# Mutations in a minibinder against an Actinomycetaceae excisionase family DNA binding protein

Target sequence: MSAPKSQAGPRTAFVTVDDFAKALSVSPSTVRNAINRGEVHTIRFARAVRIPISEFERLGYGIPAFLLSENGEAA

Starting binder sequence: SESVSDRFARFLDATGSQHEVVREGRRLARRMEAEVRAALRRGPTPRAIADERDVQEMRAGLDSLDRLLRA

Structure prediction before any mutation:
């Protein structure tokens, strides 16, 4: 019971447009167009535009391994 | 980096919980606001003016996230 717990889950609360595009195998322009059409939700923190990690679930996608907390060496 | 926007982006990219982003982000934004106000007292440079706007927009984003989490 004293072993470290594995907390499988998203590495961060938000992802960048570039990481979201990479996760879905589309261009960042495709993601930006979807954001402009209101199809992908974002939150803006000044100049930082970020996509909540929960957006994957809302849109019916899985979260790829490179965005999960145990994905340090997968490349 | 010296801009408040760059500092906040690093915080976002290192924080794994949306609740923590709201709580710790507000603390960070308050510290940045104090720094910006001190800079504006010394002179309203273009950087200080932009940073002041950015801090206010960070707070707005944090308020928006907080509302989302409470819904």
């Amino acid at each position: 019971m004293s072993a470290p717990k594995s907390q499988a889950g998203p590495r961060t609360a938000f992802v960048t447009v570039d990481d979201f595009a990479k996760a879905l195998s589309v261009s960042p322009s495709t993601v930006r167009n979807a954001i402009n059409r209101g199809e992908v939700h974002t939150i803006r923190f000044a100049r930082a535009v970020r996509i909540p990690i929960s957006e994957f679930e809302r849109l019916g996608y899985g979260i790829p391994a490179f965005l999960l907390s145990e994905n340090g060496e997968a490349a | 980096s010296e801009s408040v926007s760059d500092r906040f982006a690093r915080f976002l990219d290192a924080t794994g919980s949306q609740h923590e982003v709201v709580r710790e982000g507000r603390r960070l934004a308050r510290r940045m606001e104090a720094e910006v106000r001190a800079a504006l007292r010394r002179g309203p440079t273009p950087r200080a003016i932009a940073d002041e706007r950015d801090v206010q927009e960070m707070r707005a984003g944090l308020d928006s996230l907080d509302r989302l989490l409470r819904a």

All structures and effects on binding were predicted computationally, and none was measured.

## Trial 1: L68E

Following L68E, the binder was predicted to bind the target more tightly. In the binder's helix 3, L68 had only grazed target I43, whereas glutamate formed a hydrogen bond with target H41, suggesting that this site suited a polar partner for the histidine. Elsewhere, binder Q18 shifted from target A13 to F14, and binder L12 lost contact with that phenylalanine. The mutant became the parent.

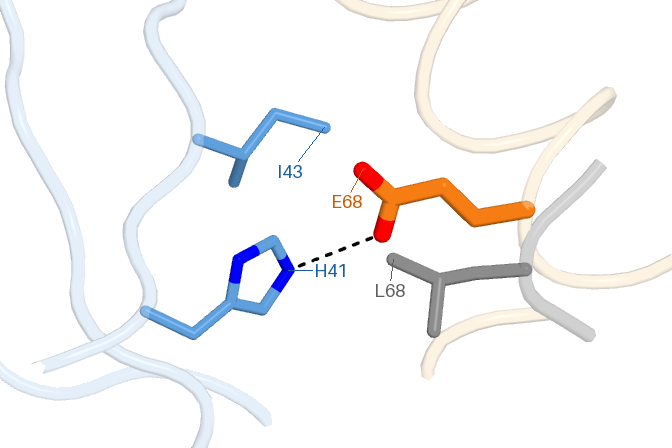
L68E near target H41 and I43, with the old side chain in gray, the new one in orange and target residues in blue. Here and below, any dashes link polar atoms that lie close in one sampled model; a bond that most other predictions lack is treated as absent in the text.

## Trial 2: Q18P

Q18P, in helix 2, was likely a setback. The glutamine had packed against target F14, while proline lay against target A13 instead. Losing contact with the aromatic ring may have been the cost, and proline can also strain a helix. Q18 was retained.

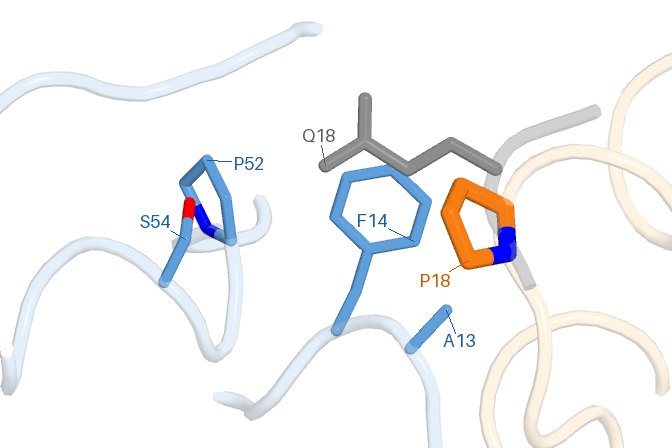
Q18P with target A13, F14, P52 and S54.

## Trial 3: M58W

M58W was flagged for a possible loss of affinity. The helix 3 methionine had rested on target A46, and tryptophan extended this contact to target F45 and A48. However, binder F8 lost its packing on F45, binder D54 left A46, and binder R53 came near the like-charged target R47. The large ring apparently gained surface at its neighbors' expense, and it was not kept.

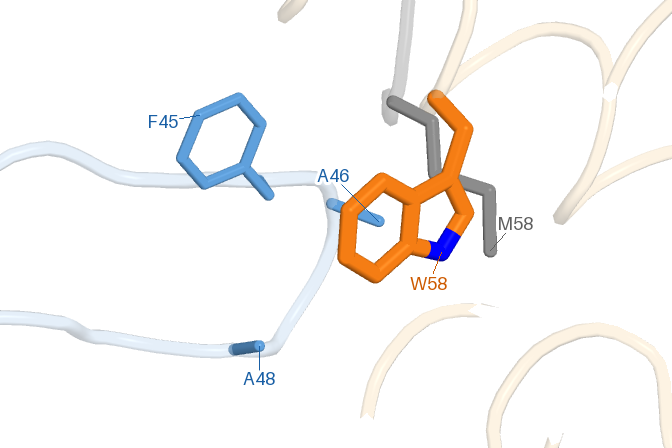
M58W with target F45, A46 and A48.

## Trial 4: S64E

Our calculations indicated that S64E favored complex formation. The helix 3 serine had made no steady contact with the target, and glutamate only brushed target T42 and I43, so the contacts did not explain the gain. Glutamate's greater helix propensity may have contributed. The parent now carried L68E and S64E.

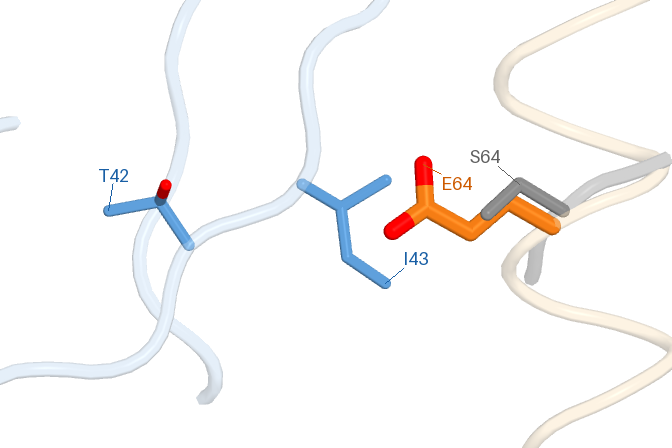
S64E with target T42 and I43.

## Trial 5: S5V

With S5V, the binder was expected to hold the target more tightly. In helix 1, serine had scarcely reached target R47, whereas valine packed against it. The same arginine gained a hydrogen bond from binder S3 and a salt bridge with binder D6, and binder M58 now packed on target F45. A small nonpolar side chain plausibly steadied the long arginine where its polar partners could reach it. S5V was added to the parent.

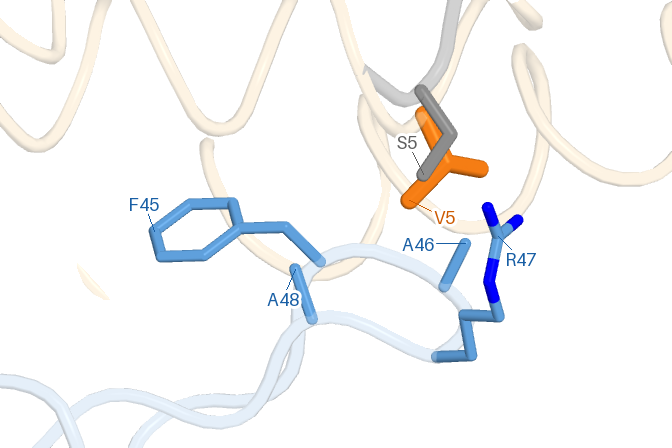
S5V with target F45, A46, R47 and A48.

## Trial 6: E57I

E57I was a probable step backward. Isoleucine packed on target A46 from helix 3, as glutamate had, and binder V5 gained contact with target A48, but the hydrogen bond between binder E68 and target H41 was lost. A β-branched, nonpolar residue may have fitted this helical site poorly, although the route to that distant loss was unclear. The parent was unchanged.

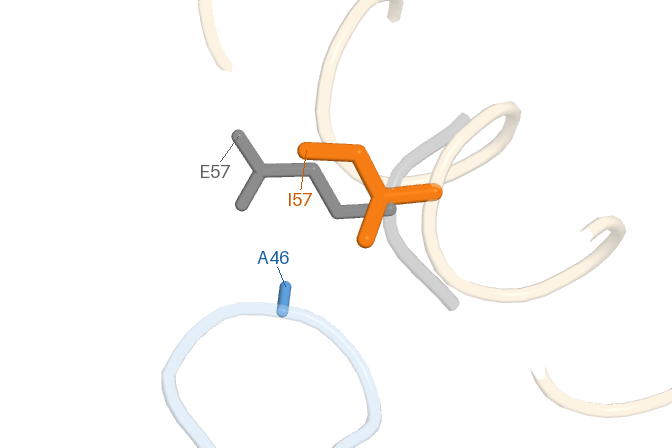
E57I beside target A46.

## Trial 7: E68Y

The prediction for E68Y pointed to a possible drop in affinity. Tyrosine gave up the glutamate's hydrogen bond to target H41, instead packing on target H41 and P52 and hydrogen bonding to target S54 and E55. Binder L12 regained target F14, while binder Q18 left F14 to pack on target A13 and bond to its backbone. These additions evidently did not make up for the arrangement that glutamate supported, and E68 stayed.

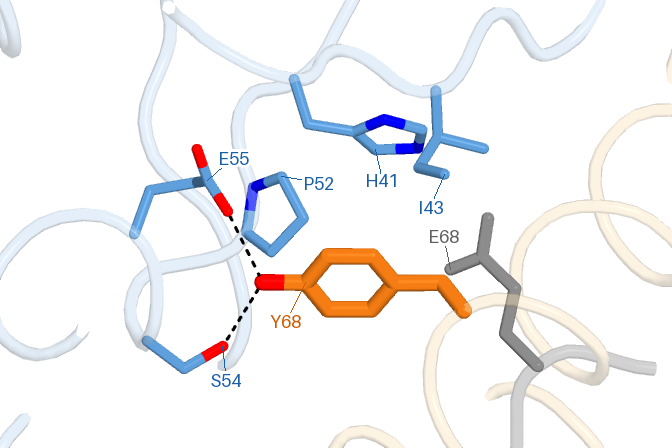
E68Y with target H41, I43, P52, S54 and E55.

## Trial 8: S3D

In our calculations, S3D was roughly neutral toward complex formation. In the binder's N-terminal loop, the serine's hydrogen bond to target R47 became a salt bridge. Binder D6 already paired with that arginine, so another negative charge may have had little to add. S3 was retained.

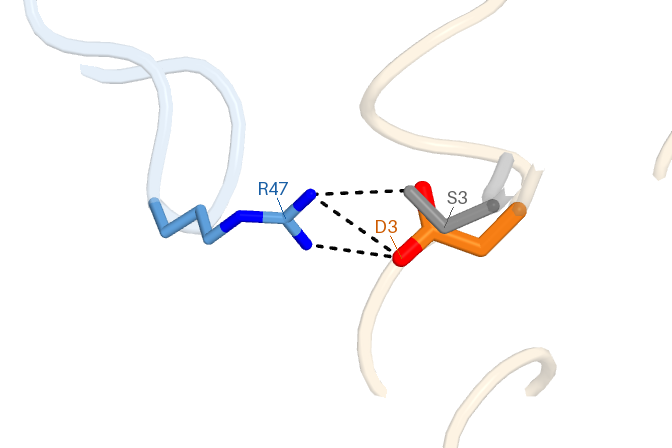
S3D beside target R47.

## Trial 9: F8L

After F8L, the binder was predicted to bind far less tightly. Leucine still packed on target F45 from helix 1, and binder V21 gained contact with that ring. However, binder M58 lost it, and binder S3 and D6 lost their bonds to target R47. The phenylalanine's size and flat shape probably helped to position the surrounding side chains. The mutation was discarded.

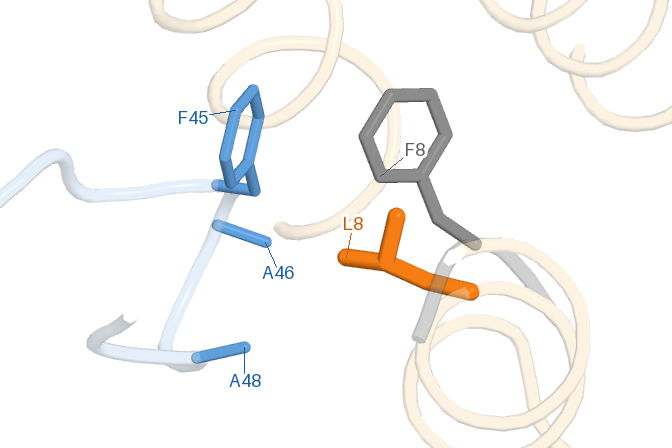
F8L with target F45, A46 and A48.

## Trial 10: D54H

D54H was likely a change for the worse. Histidine kept the aspartate's packing on target A46 from helix 3, but binder S3 and D6 both disengaged from target R47. Because D54 had formed a salt bridge with R47 in the starting design, its negative charge may still have helped to hold the arginine in place. D54 was kept.

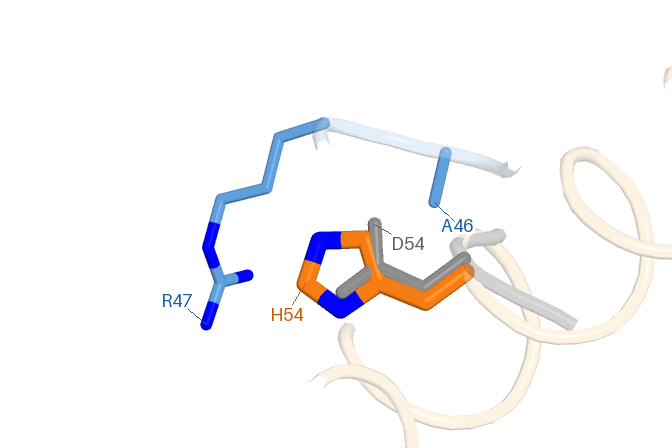
D54H with target A46 and R47.

## Trial 11: E57Q

E57Q was flagged as possibly having no effect on affinity. Glutamine packed on target A46 just as glutamate had, with no changes elsewhere. Taken with E57I, this suggested that the charge was dispensable and that a long, flexible polar side chain suited the site. The parent kept E57.

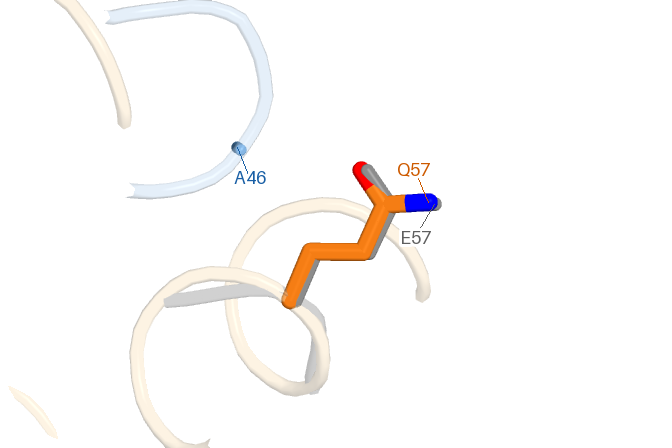
E57Q beside target A46.

## Trial 12: T15E

Our calculations indicated that T15E strongly disfavored complex formation. In the loop between binder helices 1 and 2, T15 had made a backbone-to-backbone hydrogen bond with target A13. With glutamate, only glancing contact with target T12 and A13 remained, and the salt bridge between binder D6 and target R47 also disappeared. Since the bond at position 15 involved only main-chain atoms, threonine probably mattered by shaping the loop. It was retained.

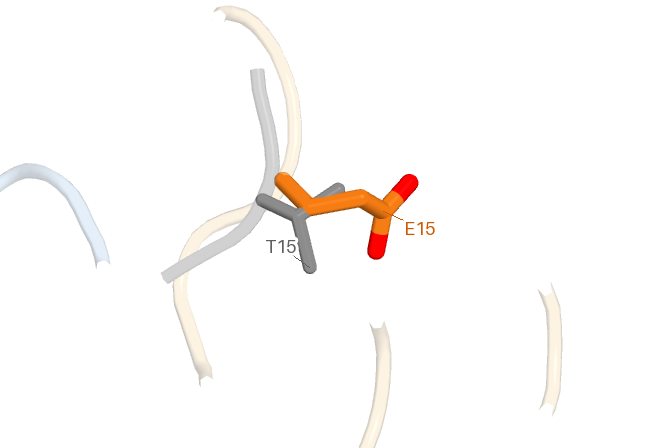
T15E, with no target residue close enough to be drawn.

## Trial 13: D13Q

Following D13Q, the modelled binder held the target less tightly. The helix 1 aspartate had formed a salt bridge with target R50, whereas neutral glutamine merely skimmed target T12. The pairing of binder D6 with target R47 was lost as well. Removing the charge that matched R50 was the simplest explanation, and the mutation was not carried forward.

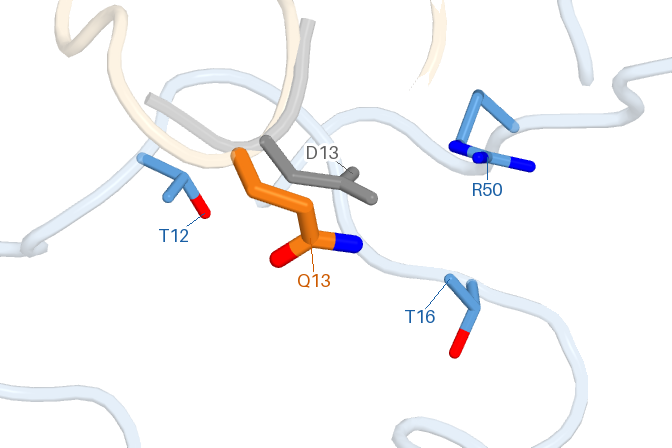
D13Q with target T12, T16 and R50.

## Trial 14: F8W

F8W was likely a major setback. Tryptophan preserved the packing on target F45, and binder M58 gained contact with target A46, but binder S3, V5 and D6 all lost their hold on target R47. Both a smaller and a larger residue had thus disturbed the arginine's contacts, implying that position 8 needed a close fit as well as hydrophobicity. F8 stayed.

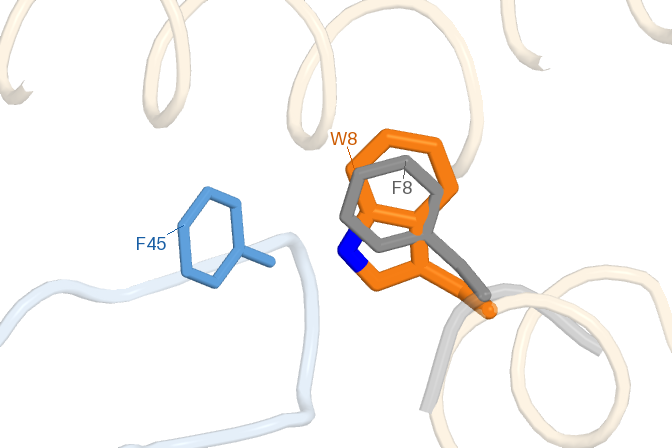
F8W beside target F45.

## Trial 15: L65N

L65N was flagged for a possible large loss of affinity. Like leucine, asparagine lay against target F14 and I43 from helix 3, and binder E64 and E68 gained packing on target I43 and H41, respectively. The problem was therefore probably chemical: a polar amide against nonpolar side chains gives up water without finding hydrogen bond partners. The parent kept L65.

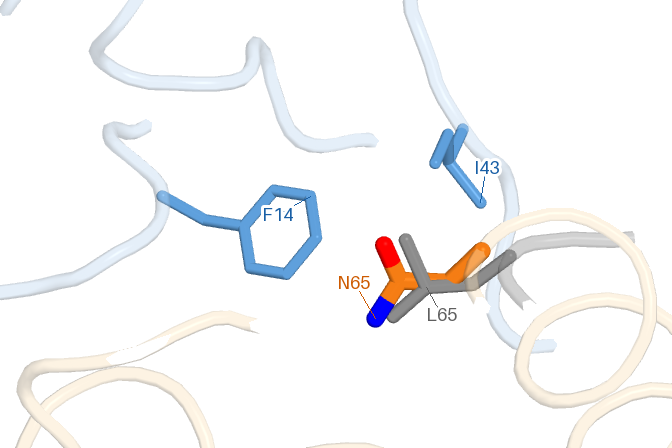
L65N with target F14 and I43.

## Trial 16: E68W

By our calculations, E68W strongly disfavored complex formation. Tryptophan packed on target H41 and P52 but lost the hydrogen bond to H41. As with tyrosine, binder L12 regained target F14, and binder Q18 moved from F14 to target A13, bonding to its backbone. Tryptophan lacked tyrosine's bonds to target S54 and E55, which may explain why it fared worse still. E68 was retained.

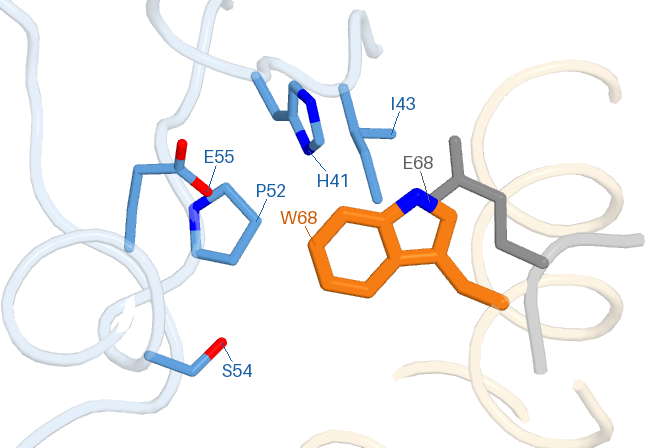
E68W with target H41, I43, P52, S54 and E55.

## Trial 17: D13V

With D13V, the binder was expected to bind much less tightly. The salt bridge to target R50 was lost, although binder V13 and L12 made backbone hydrogen bonds to target T12, and L12 packed on target F14. Both substitutions at position 13 thus pointed to a need for the negative charge. Valine's nonpolar character and modest helix propensity may have added to the penalty. The mutation was discarded.

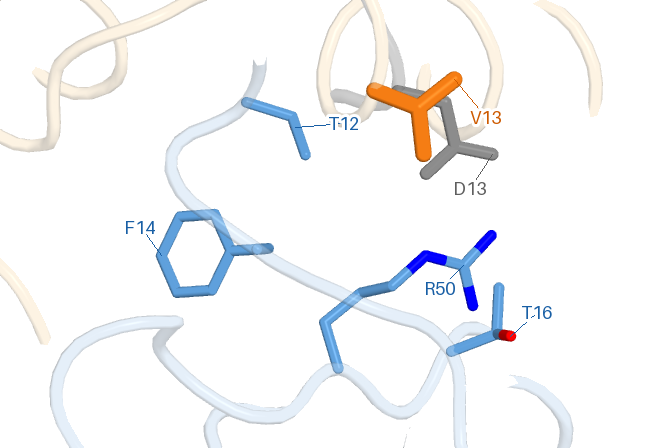
D13V with target T12, F14, T16 and R50.

## Final design

The best design was the parent established in trial 5, carrying S5V, S64E and L68E. It was predicted to bind far better than the starting design, and its interface was modelled with confidence.

Final binder sequence: SESVVDRFARFLDATGSQHEVVREGRRLARRMEAEVRAALRRGPTPRAIADERDVQEMRAGLDELDRELRA

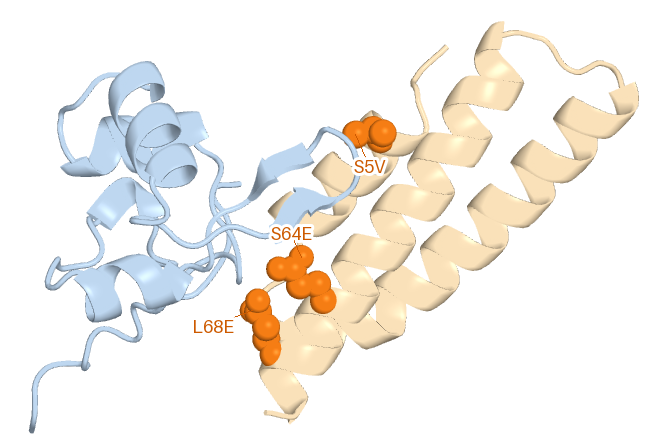
The final complex, with the target in pale blue, the binder in pale orange and side chains that differ from the start as orange spheres.

## What the predictions favored against this target

The predictions favored a closely fitted nonpolar center. Target F45 was covered by binder F8, L12, M58 and L62, target F14 by binder Q18, V21 and L65, and target I43 by L65. Phenylalanine was preferred at binder position 8, methionine over tryptophan at 58, leucine over asparagine at 65, and glutamine over proline at 18. Binder positions 12, 21 and 62 were not varied.

Around this center, the models favored partners for the target's arginines and histidine: aspartate at binder position 13 for R50, glutamate at 68 for H41, and valine at 5 against R47, alongside D6 and either serine or aspartate at 3. Beside target A46, they favored aspartate at binder position 54 and glutamate or glutamine at 57. Threonine at 15 preserved the backbone bond to target A13, and glutamate at 64 helped for reasons that remained unclear.

The changes to avoid, according to the predictions, were resizing F8, placing bulky aromatics at 58 or 68, making 65 polar, removing the charge at 13 or 54, putting isoleucine at 57, and disturbing the loop at 15. Added contacts generally did not pay when they displaced the binder's existing bonds to target R47, R50 or H41.